Nanobody design against a bacterial lysine decarboxylase

The target is constitutive lysine decarboxylase 2 from bacteria, possibly a single domain of it.

Target sequence: MIRQHQLPQLMLSAFDVLPEMKMTPHHAWQRQIKGEVETIELENLVGRISANMILPYPPGVPLLMPGEMITEESRAVLDFLLMLCSIGRHYPGFETDIHGAKRDEDGVYRVRVLKNDERLAR

Starting nanobody, numbered sequentially rather than by an antibody scheme: EVQLVESGGGLVQTGGSLRLSCTASGSIIANYFLGWYRQVPGTQYELVAGITTGGTAFYEDSVKGRFTISRDNAKNTLYLQMNSLKPEDTGMYYCAGWNVRQFRQSWGQGTQVTVSS

All structures and binding changes here are computer predictions, not measurements.

Round 1. S106D puts an acid in the nanobody's CDR3 loop, where serine rests against target W29. Would the variant bind less well than the baseline, our starting design?

Result: No, predicted binding is about the same, so the baseline stays. D106 hydrogen-bonds to target W29, and binder W98 to target H99. Binder Q3 loses target W29, however, and binder Q109 loses its backbone bond to target H26. These changes may cancel.

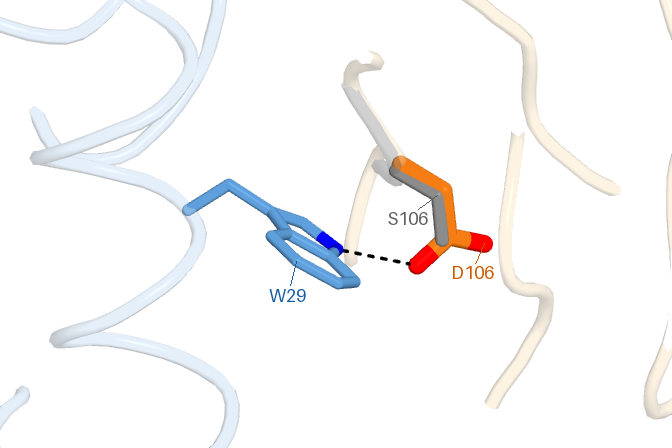
S106D beside target W29, with the old side chain gray, the new one orange and target residues blue. Throughout, dashed lines are the polar contacts of just the one model drawn; only those that persist from model to model count as bonds in the text.

Round 2. F58R in CDR2 comes with R104K and S106R in CDR3. The old residues graze target P59, graze target Q32 and lean on target W29, respectively. Good idea or bad idea for binding?

Result: Bad idea; predicted binding drops. The variant has no reliable placement on the target. Added positive charge may suit these ring-shaped neighbors poorly, but no swap is isolated.

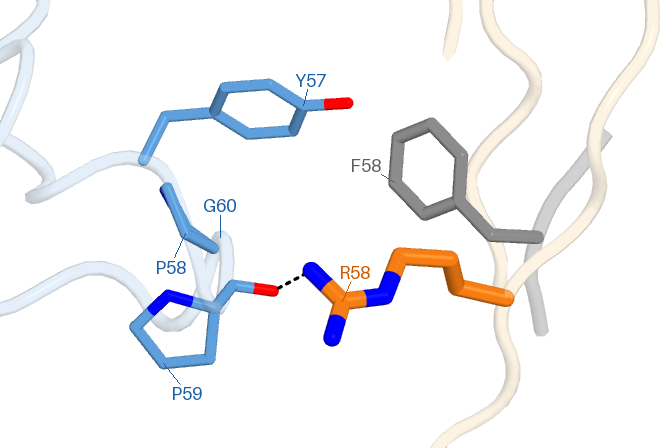
F58R with target Y57, P58, P59 and G60.

Round 3. The swaps are F103L, Q105Y and S106R, all in CDR3. Binder F103 lies against target G100, A101 and K102, and its backbone bonds to target N52. Binder Q105 contacts target N52 and hydrogen-bonds to the backbone of target M53, while binder S106 meets target W29. Predict the consequence for engagement.

Result: Probably much weaker engagement, with an uncertain binding position. Disturbing several neighboring contacts together may be more than this loop can absorb.

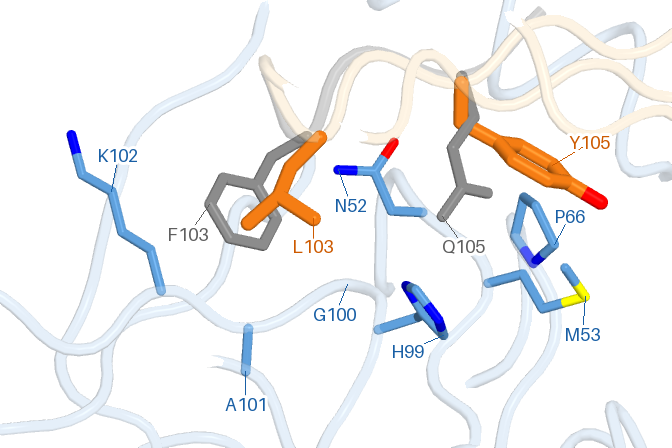
Q105Y and F103L, laid onto the earlier design's pose, with target N52, M53, P66 and H99 to K102.

Round 4. F103N, Q105A and S106G shrink the same residues, which face target G100 to K102, N52 and M53, and W29. Would this variant bind less well than the baseline?

Result: Yes, far less well in the prediction, and no dependable complex emerges. Removing a ring and a hydrogen-bonding amide while adding flexible glycine plausibly leaves the loop little grip.

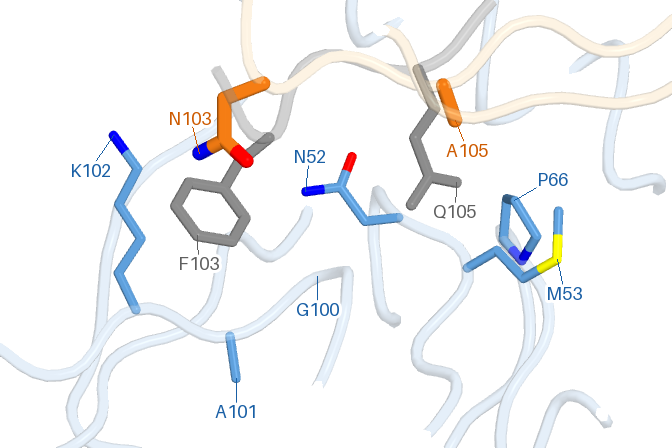
F103N and Q105A with target N52, M53, P66 and G100 to K102.

Round 5. Consider F58W, W98V and Q105W. Binder F58 brushes target P59, while W98 and Q105, both in CDR3, contact target M53. Do these swaps help or hurt?

Result: They hurt; predicted binding falls sharply and the placement is unclear. Valine may leave a gap at 98, and tryptophan may crowd 105.

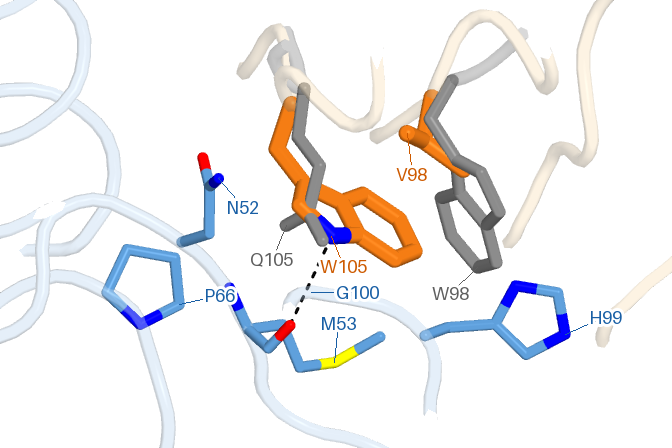
Q105W and W98V with target N52, M53, P66, H99 and G100.

Round 6. R101H, F103Y and S106R all alter CDR3. Binder R101 has no lasting partner, F103 meets target N52 and G100 to K102, and S106 meets target W29. What happens to engagement?

Result: Probably weaker engagement. Binder H101 still finds no partner, Y103 keeps only target K102, and R106 just skims target W29. The thinner contact at 103 and 106 could explain the decline.

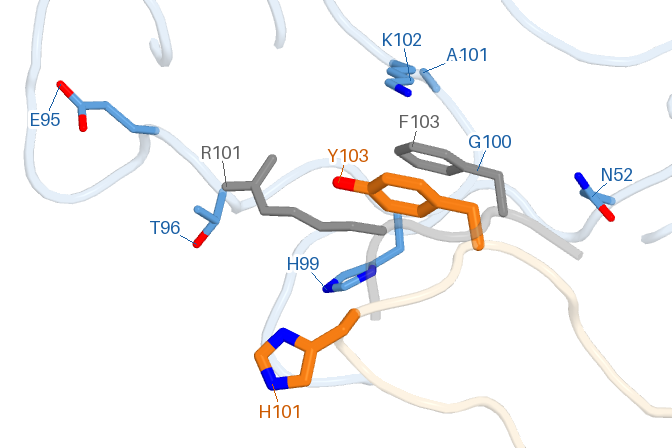
F103Y and R101H with target N52, E95, T96 and H99 to K102.

Round 7. R101K changes a residue with no regular target contact, and Q105F replaces the amide beside target N52 and M53. Would the pair bind less well than the baseline?

Result: Yes, predicted binding is much weaker, without a trustworthy arrangement. Phenylalanine's side chain cannot hydrogen-bond to the target backbone, making Q105F the likelier cause.

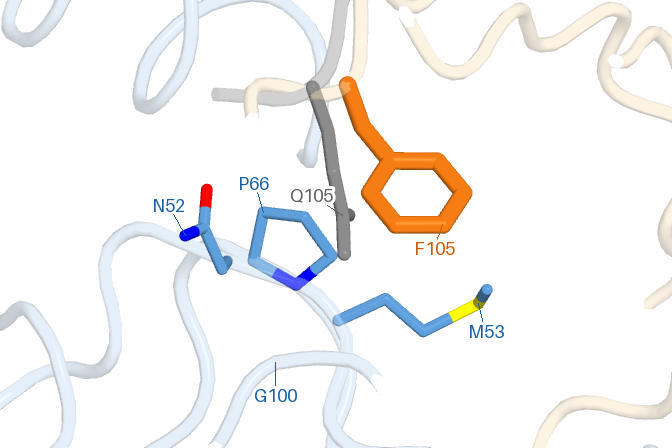
Q105F with target N52, M53, P66 and G100.

Round 8. R101K, at the unpartnered position, now accompanies Q105S, which shortens the residue bonded to target M53. Good idea or bad idea?

Result: Bad idea; predicted binding drops steeply, and the placement is again uncertain. Serine is polar but may be too short. R101K is shared with the previous round, so its role cannot be excluded.

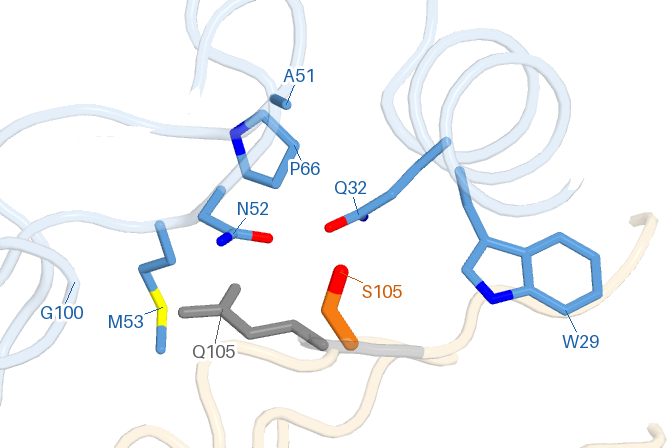
Q105S with target W29, Q32, A51, N52, M53, P66 and G100.

Round 9. F103L replaces the ring against target G100 to K102, and R104W replaces the arginine grazing target Q32. Predict the effect on engagement.

Result: Probably weaker engagement. With no well-defined complex, contacts cannot tell us which swap is responsible.

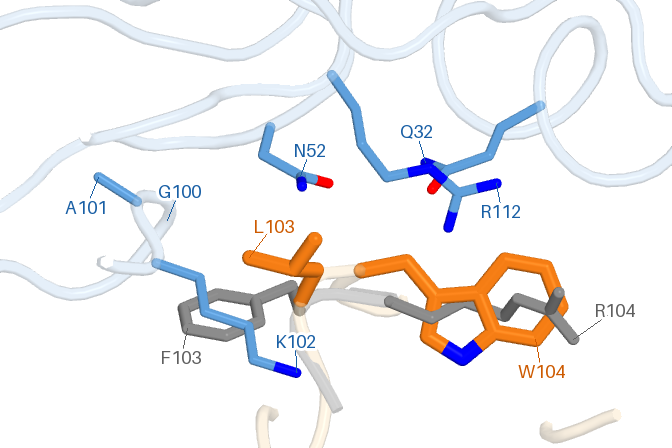
F103L and R104W with target Q32, N52, G100 to K102 and R112.

Round 10. F58I alone changes the CDR2 ring that only brushes target P59. Would it bind less well than the baseline?

Result: No, it is predicted to bind better and becomes the baseline. Binder I58 sits firmly against target P59. A compact, branched hydrocarbon seems to fit this proline better than a flat ring does.

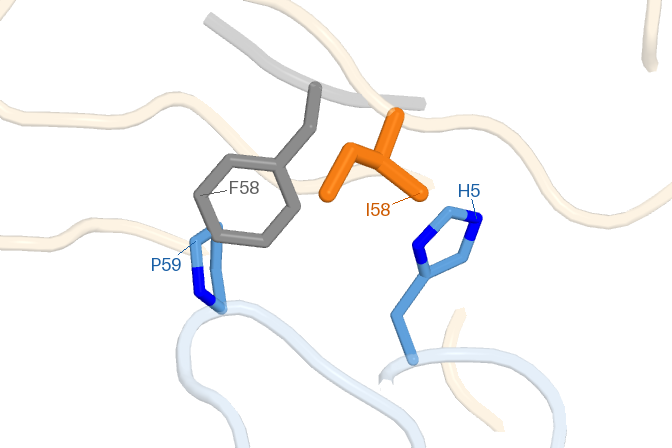
F58I with target H5 and P59.

Round 11. I58R replaces the isoleucine against target P59, and R104S removes a positive charge that now lies near the similarly charged target R112. Good or bad for binding?

Result: Bad; predicted binding drops a long way. Binder R58 contacts target Y57 instead, binder F33 also loses target P59, and S104 hardly reaches target R112. Uncovering the proline probably outweighs any relief of repulsion.

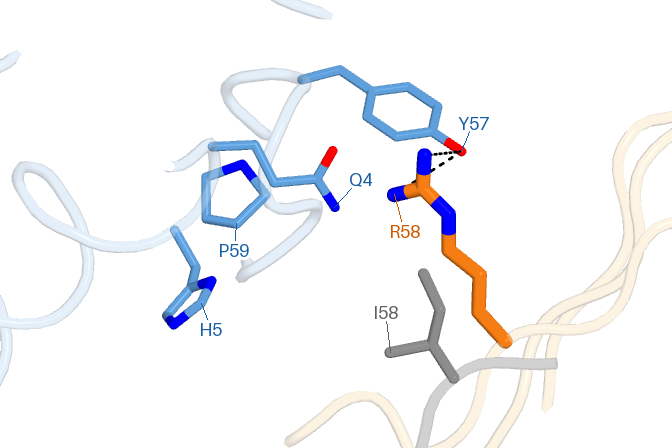
I58R with target Q4, H5, Y57 and P59.

Round 12. T52Q lengthens another CDR2 residue resting on target P59. What follows for engagement?

Result: Probably weaker engagement. Binder Q52 makes only glancing contact with the proline. As at 58, a short, branched side chain appears to fit better.

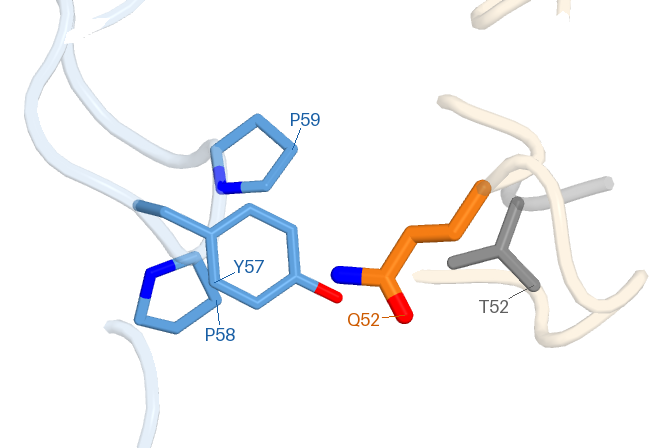
T52Q with target Y57, P58 and P59.

Round 13. Take F103I with Q105D. Binder F103 meets target N52 and G100 to K102. Binder Q105 contacts target N52 and M53, bonding to the M53 backbone and, through its own backbone, to target W29. Would this pair bind less well than the baseline?

Result: No, predicted binding improves, and both swaps enter the baseline. Binder I103 lies against target G100, A101 and R112. D105 keeps the M53 bond, touches target N52 and H99, and moves its backbone bond to target Q32. Binder W98 gains contact and a hydrogen bond with target Y57. The loop may settle more favorably, though neither swap can take the credit alone.

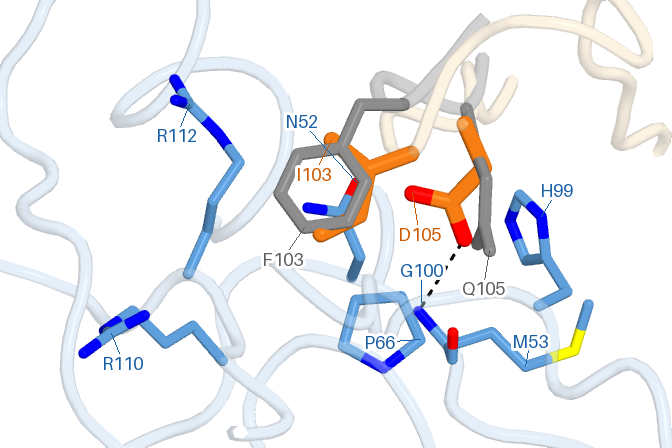
Q105D and F103I with target N52, M53, P66, H99, G100, R110 and R112.

Round 14. Next come I103L, R104T and D105Q. Binder I103 contacts target G100, A101 and R112; R104 lies by target Q32 and R112; and D105 meets target Q32, N52, M53 and H99. Good idea or bad idea?

Result: Bad idea; predicted affinity falls heavily. Binder L103 keeps target R112 and gains a backbone bond to target N52, but leaves target G100 and A101. T104 still touches target Q32, and Q105 bonds to target M53 and H99. Elsewhere, binder W98 loses target Y57 and binder L47 loses target P59. New hydrogen bonds apparently cannot offset the lost packing.

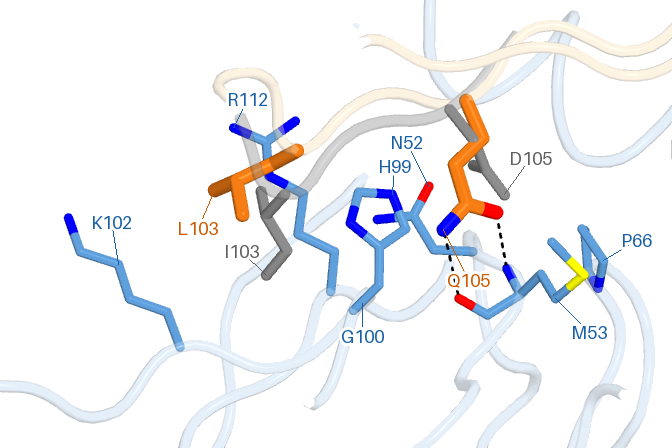
D105Q and I103L with target N52, M53, P66, H99, G100, K102 and R112.

Round 15. The swaps are F33V in CDR1, with W98L and Q102R in CDR3. Binder F33 currently has no stable partner, and Q102 skims target H99. Binder W98 spans target M53, L55, Y57 and H99, hydrogen-bonding to the last two. Predict the consequence.

Result: Probably far weaker engagement. Binder V33 and R102 add nothing, while L98 retains only target M53 and H99. Binder L47 loses target P59, and binder D105 its bond to target Q32. Losing tryptophan's broad, hydrogen-bonding ring is the likeliest explanation.

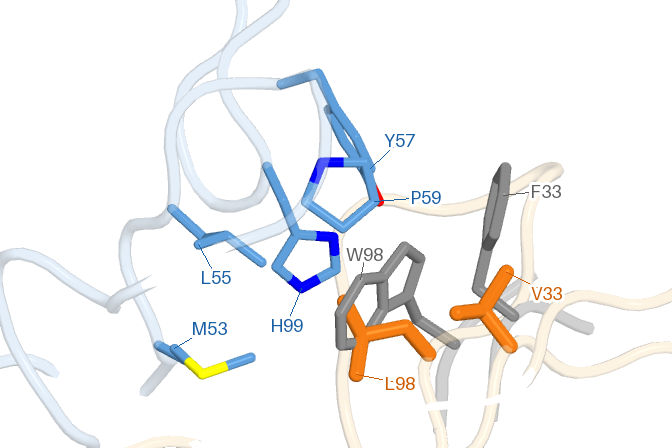
W98L and F33V with target M53, L55, Y57, P59 and H99.

Round 16. S106D returns, this time replacing a serine that both touches and hydrogen-bonds to target W29. Would it bind less well than the baseline?

Result: No, about as well in the prediction, and the baseline is unchanged. D106 preserves both interactions. Binder R104 is no longer close to target R112, but binder D105 loses its bond to target Q32, perhaps an even trade.

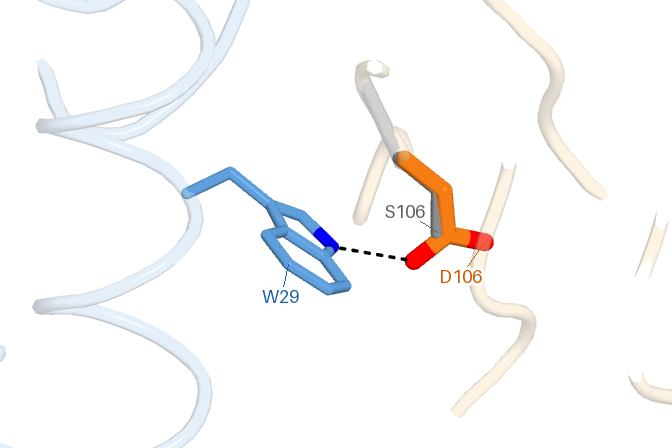
S106D with target W29.

Round 17. S106G removes the side chain bonded to target W29. Good idea or bad idea?

Result: Bad idea; predicted binding drops sharply, leaving no convincing placement. This lone swap suggests that 106 needs a side chain, either to hold the tryptophan or to limit the loop's flexibility.

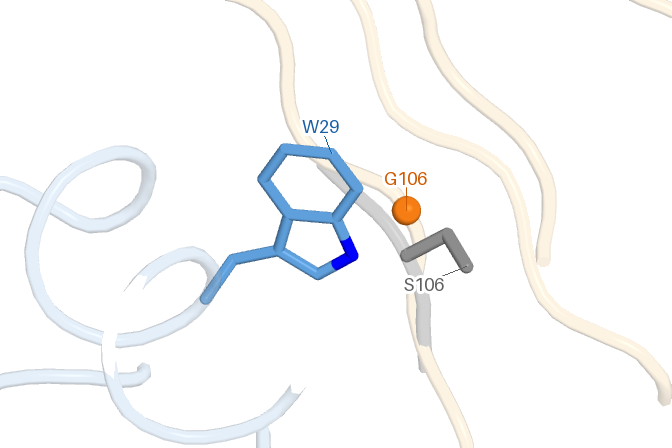
S106G with target W29.

Round 18. N99D changes a CDR3 residue without a consistent partner, and I103F restores a ring where isoleucine meets target G100, A101 and R112. What happens to engagement?

Result: Probably no change, so the baseline stands. Binder D99 remains unpartnered. F103 contacts target A101, K102 and R112, and its backbone bonds to target H99. Either hydrophobic residue seems workable here, hinting that Q105D mattered more in round 13.

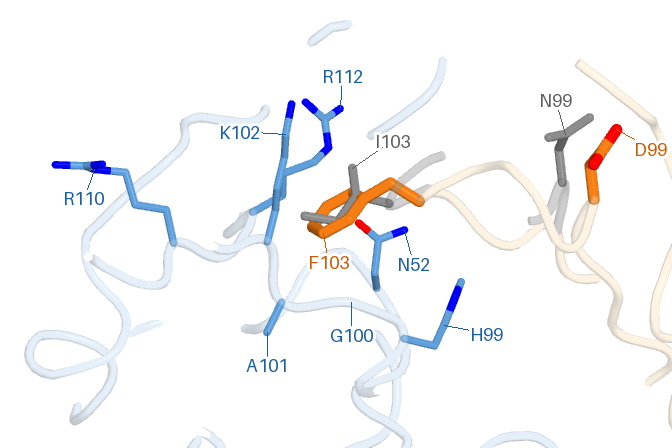
I103F and N99D with target N52, H99 to K102, R110 and R112.

Round 19. F33Y in CDR1 and G50A in CDR2 enlarge residues lacking steady partners, while S106D replaces the serine bonded to target W29. Would this variant bind less well than the baseline?

Result: No, it is predicted to bind better, and all three swaps are kept. Binder Y33 rests on target P59 and A50 brushes it, although binder L47 loses that contact. D106 keeps its hold on target W29, and binder R104 is no longer close to target R112. Since S106D alone was neutral, new contact with the proline is a plausible source of the gain.

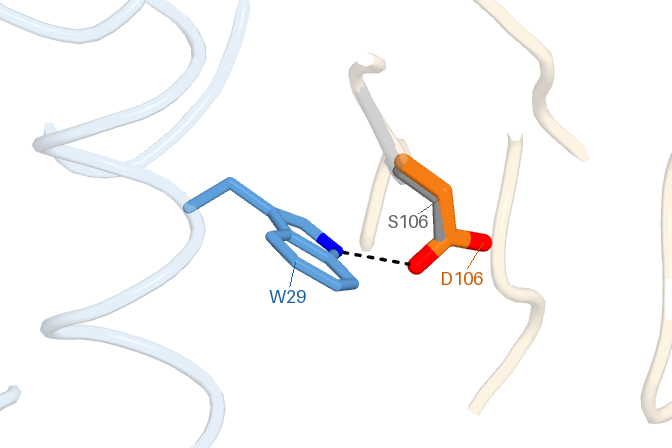
S106D in this variant, with target W29.

This last variant is the best overall, carrying F33Y, G50A, F58I, F103I, Q105D and S106D. It has a confidently modelled interface and is predicted to bind far better than the start.

Final sequence: EVQLVESGGGLVQTGGSLRLSCTASGSIIANYYLGWYRQVPGTQYELVAAITTGGTAIYEDSVKGRFTISRDNAKNTLYLQMNSLKPEDTGMYYCAGWNVRQIRDDWGQGTQVTVSS

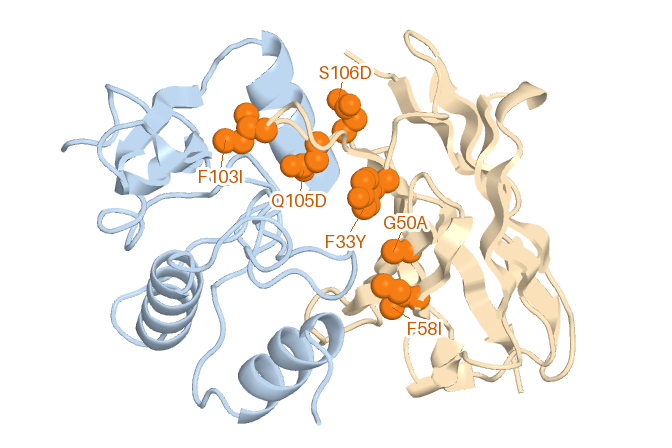
The final complex, with the target pale blue, the binder pale orange and side chains that differ from the start as orange spheres.

For this target, the predictions favor surrounding its P59 with close-fitting binder side chains: threonine at 52, isoleucine at 58 and, less certainly, tyrosine at 33. In CDR3 they favor tryptophan at 98 across target M53, L55, P59 and H99, and isoleucine or phenylalanine at 103 near target A101 and R112. Aspartate at 105 suits hydrogen bonding to target N52, H99 and the M53 backbone, while serine or aspartate at 106 suits target W29.

The framework also carries the modelled interface, although no round alters it. Binder Y37, Y45 and W107 cover a hydrophobic surface including target M21, P25, M53, P62, M65 and P66. The backbones of binder W107 and G108 bond to target H26.

The clearest things to avoid are glycine at 106 and glutamine at 52, each predicted to weaken binding on its own. Evidence from combined swaps also argues, less firmly, against arginine at 58 or 106, smaller residues at 98, leucine at 103, and aromatic or very small side chains at 105.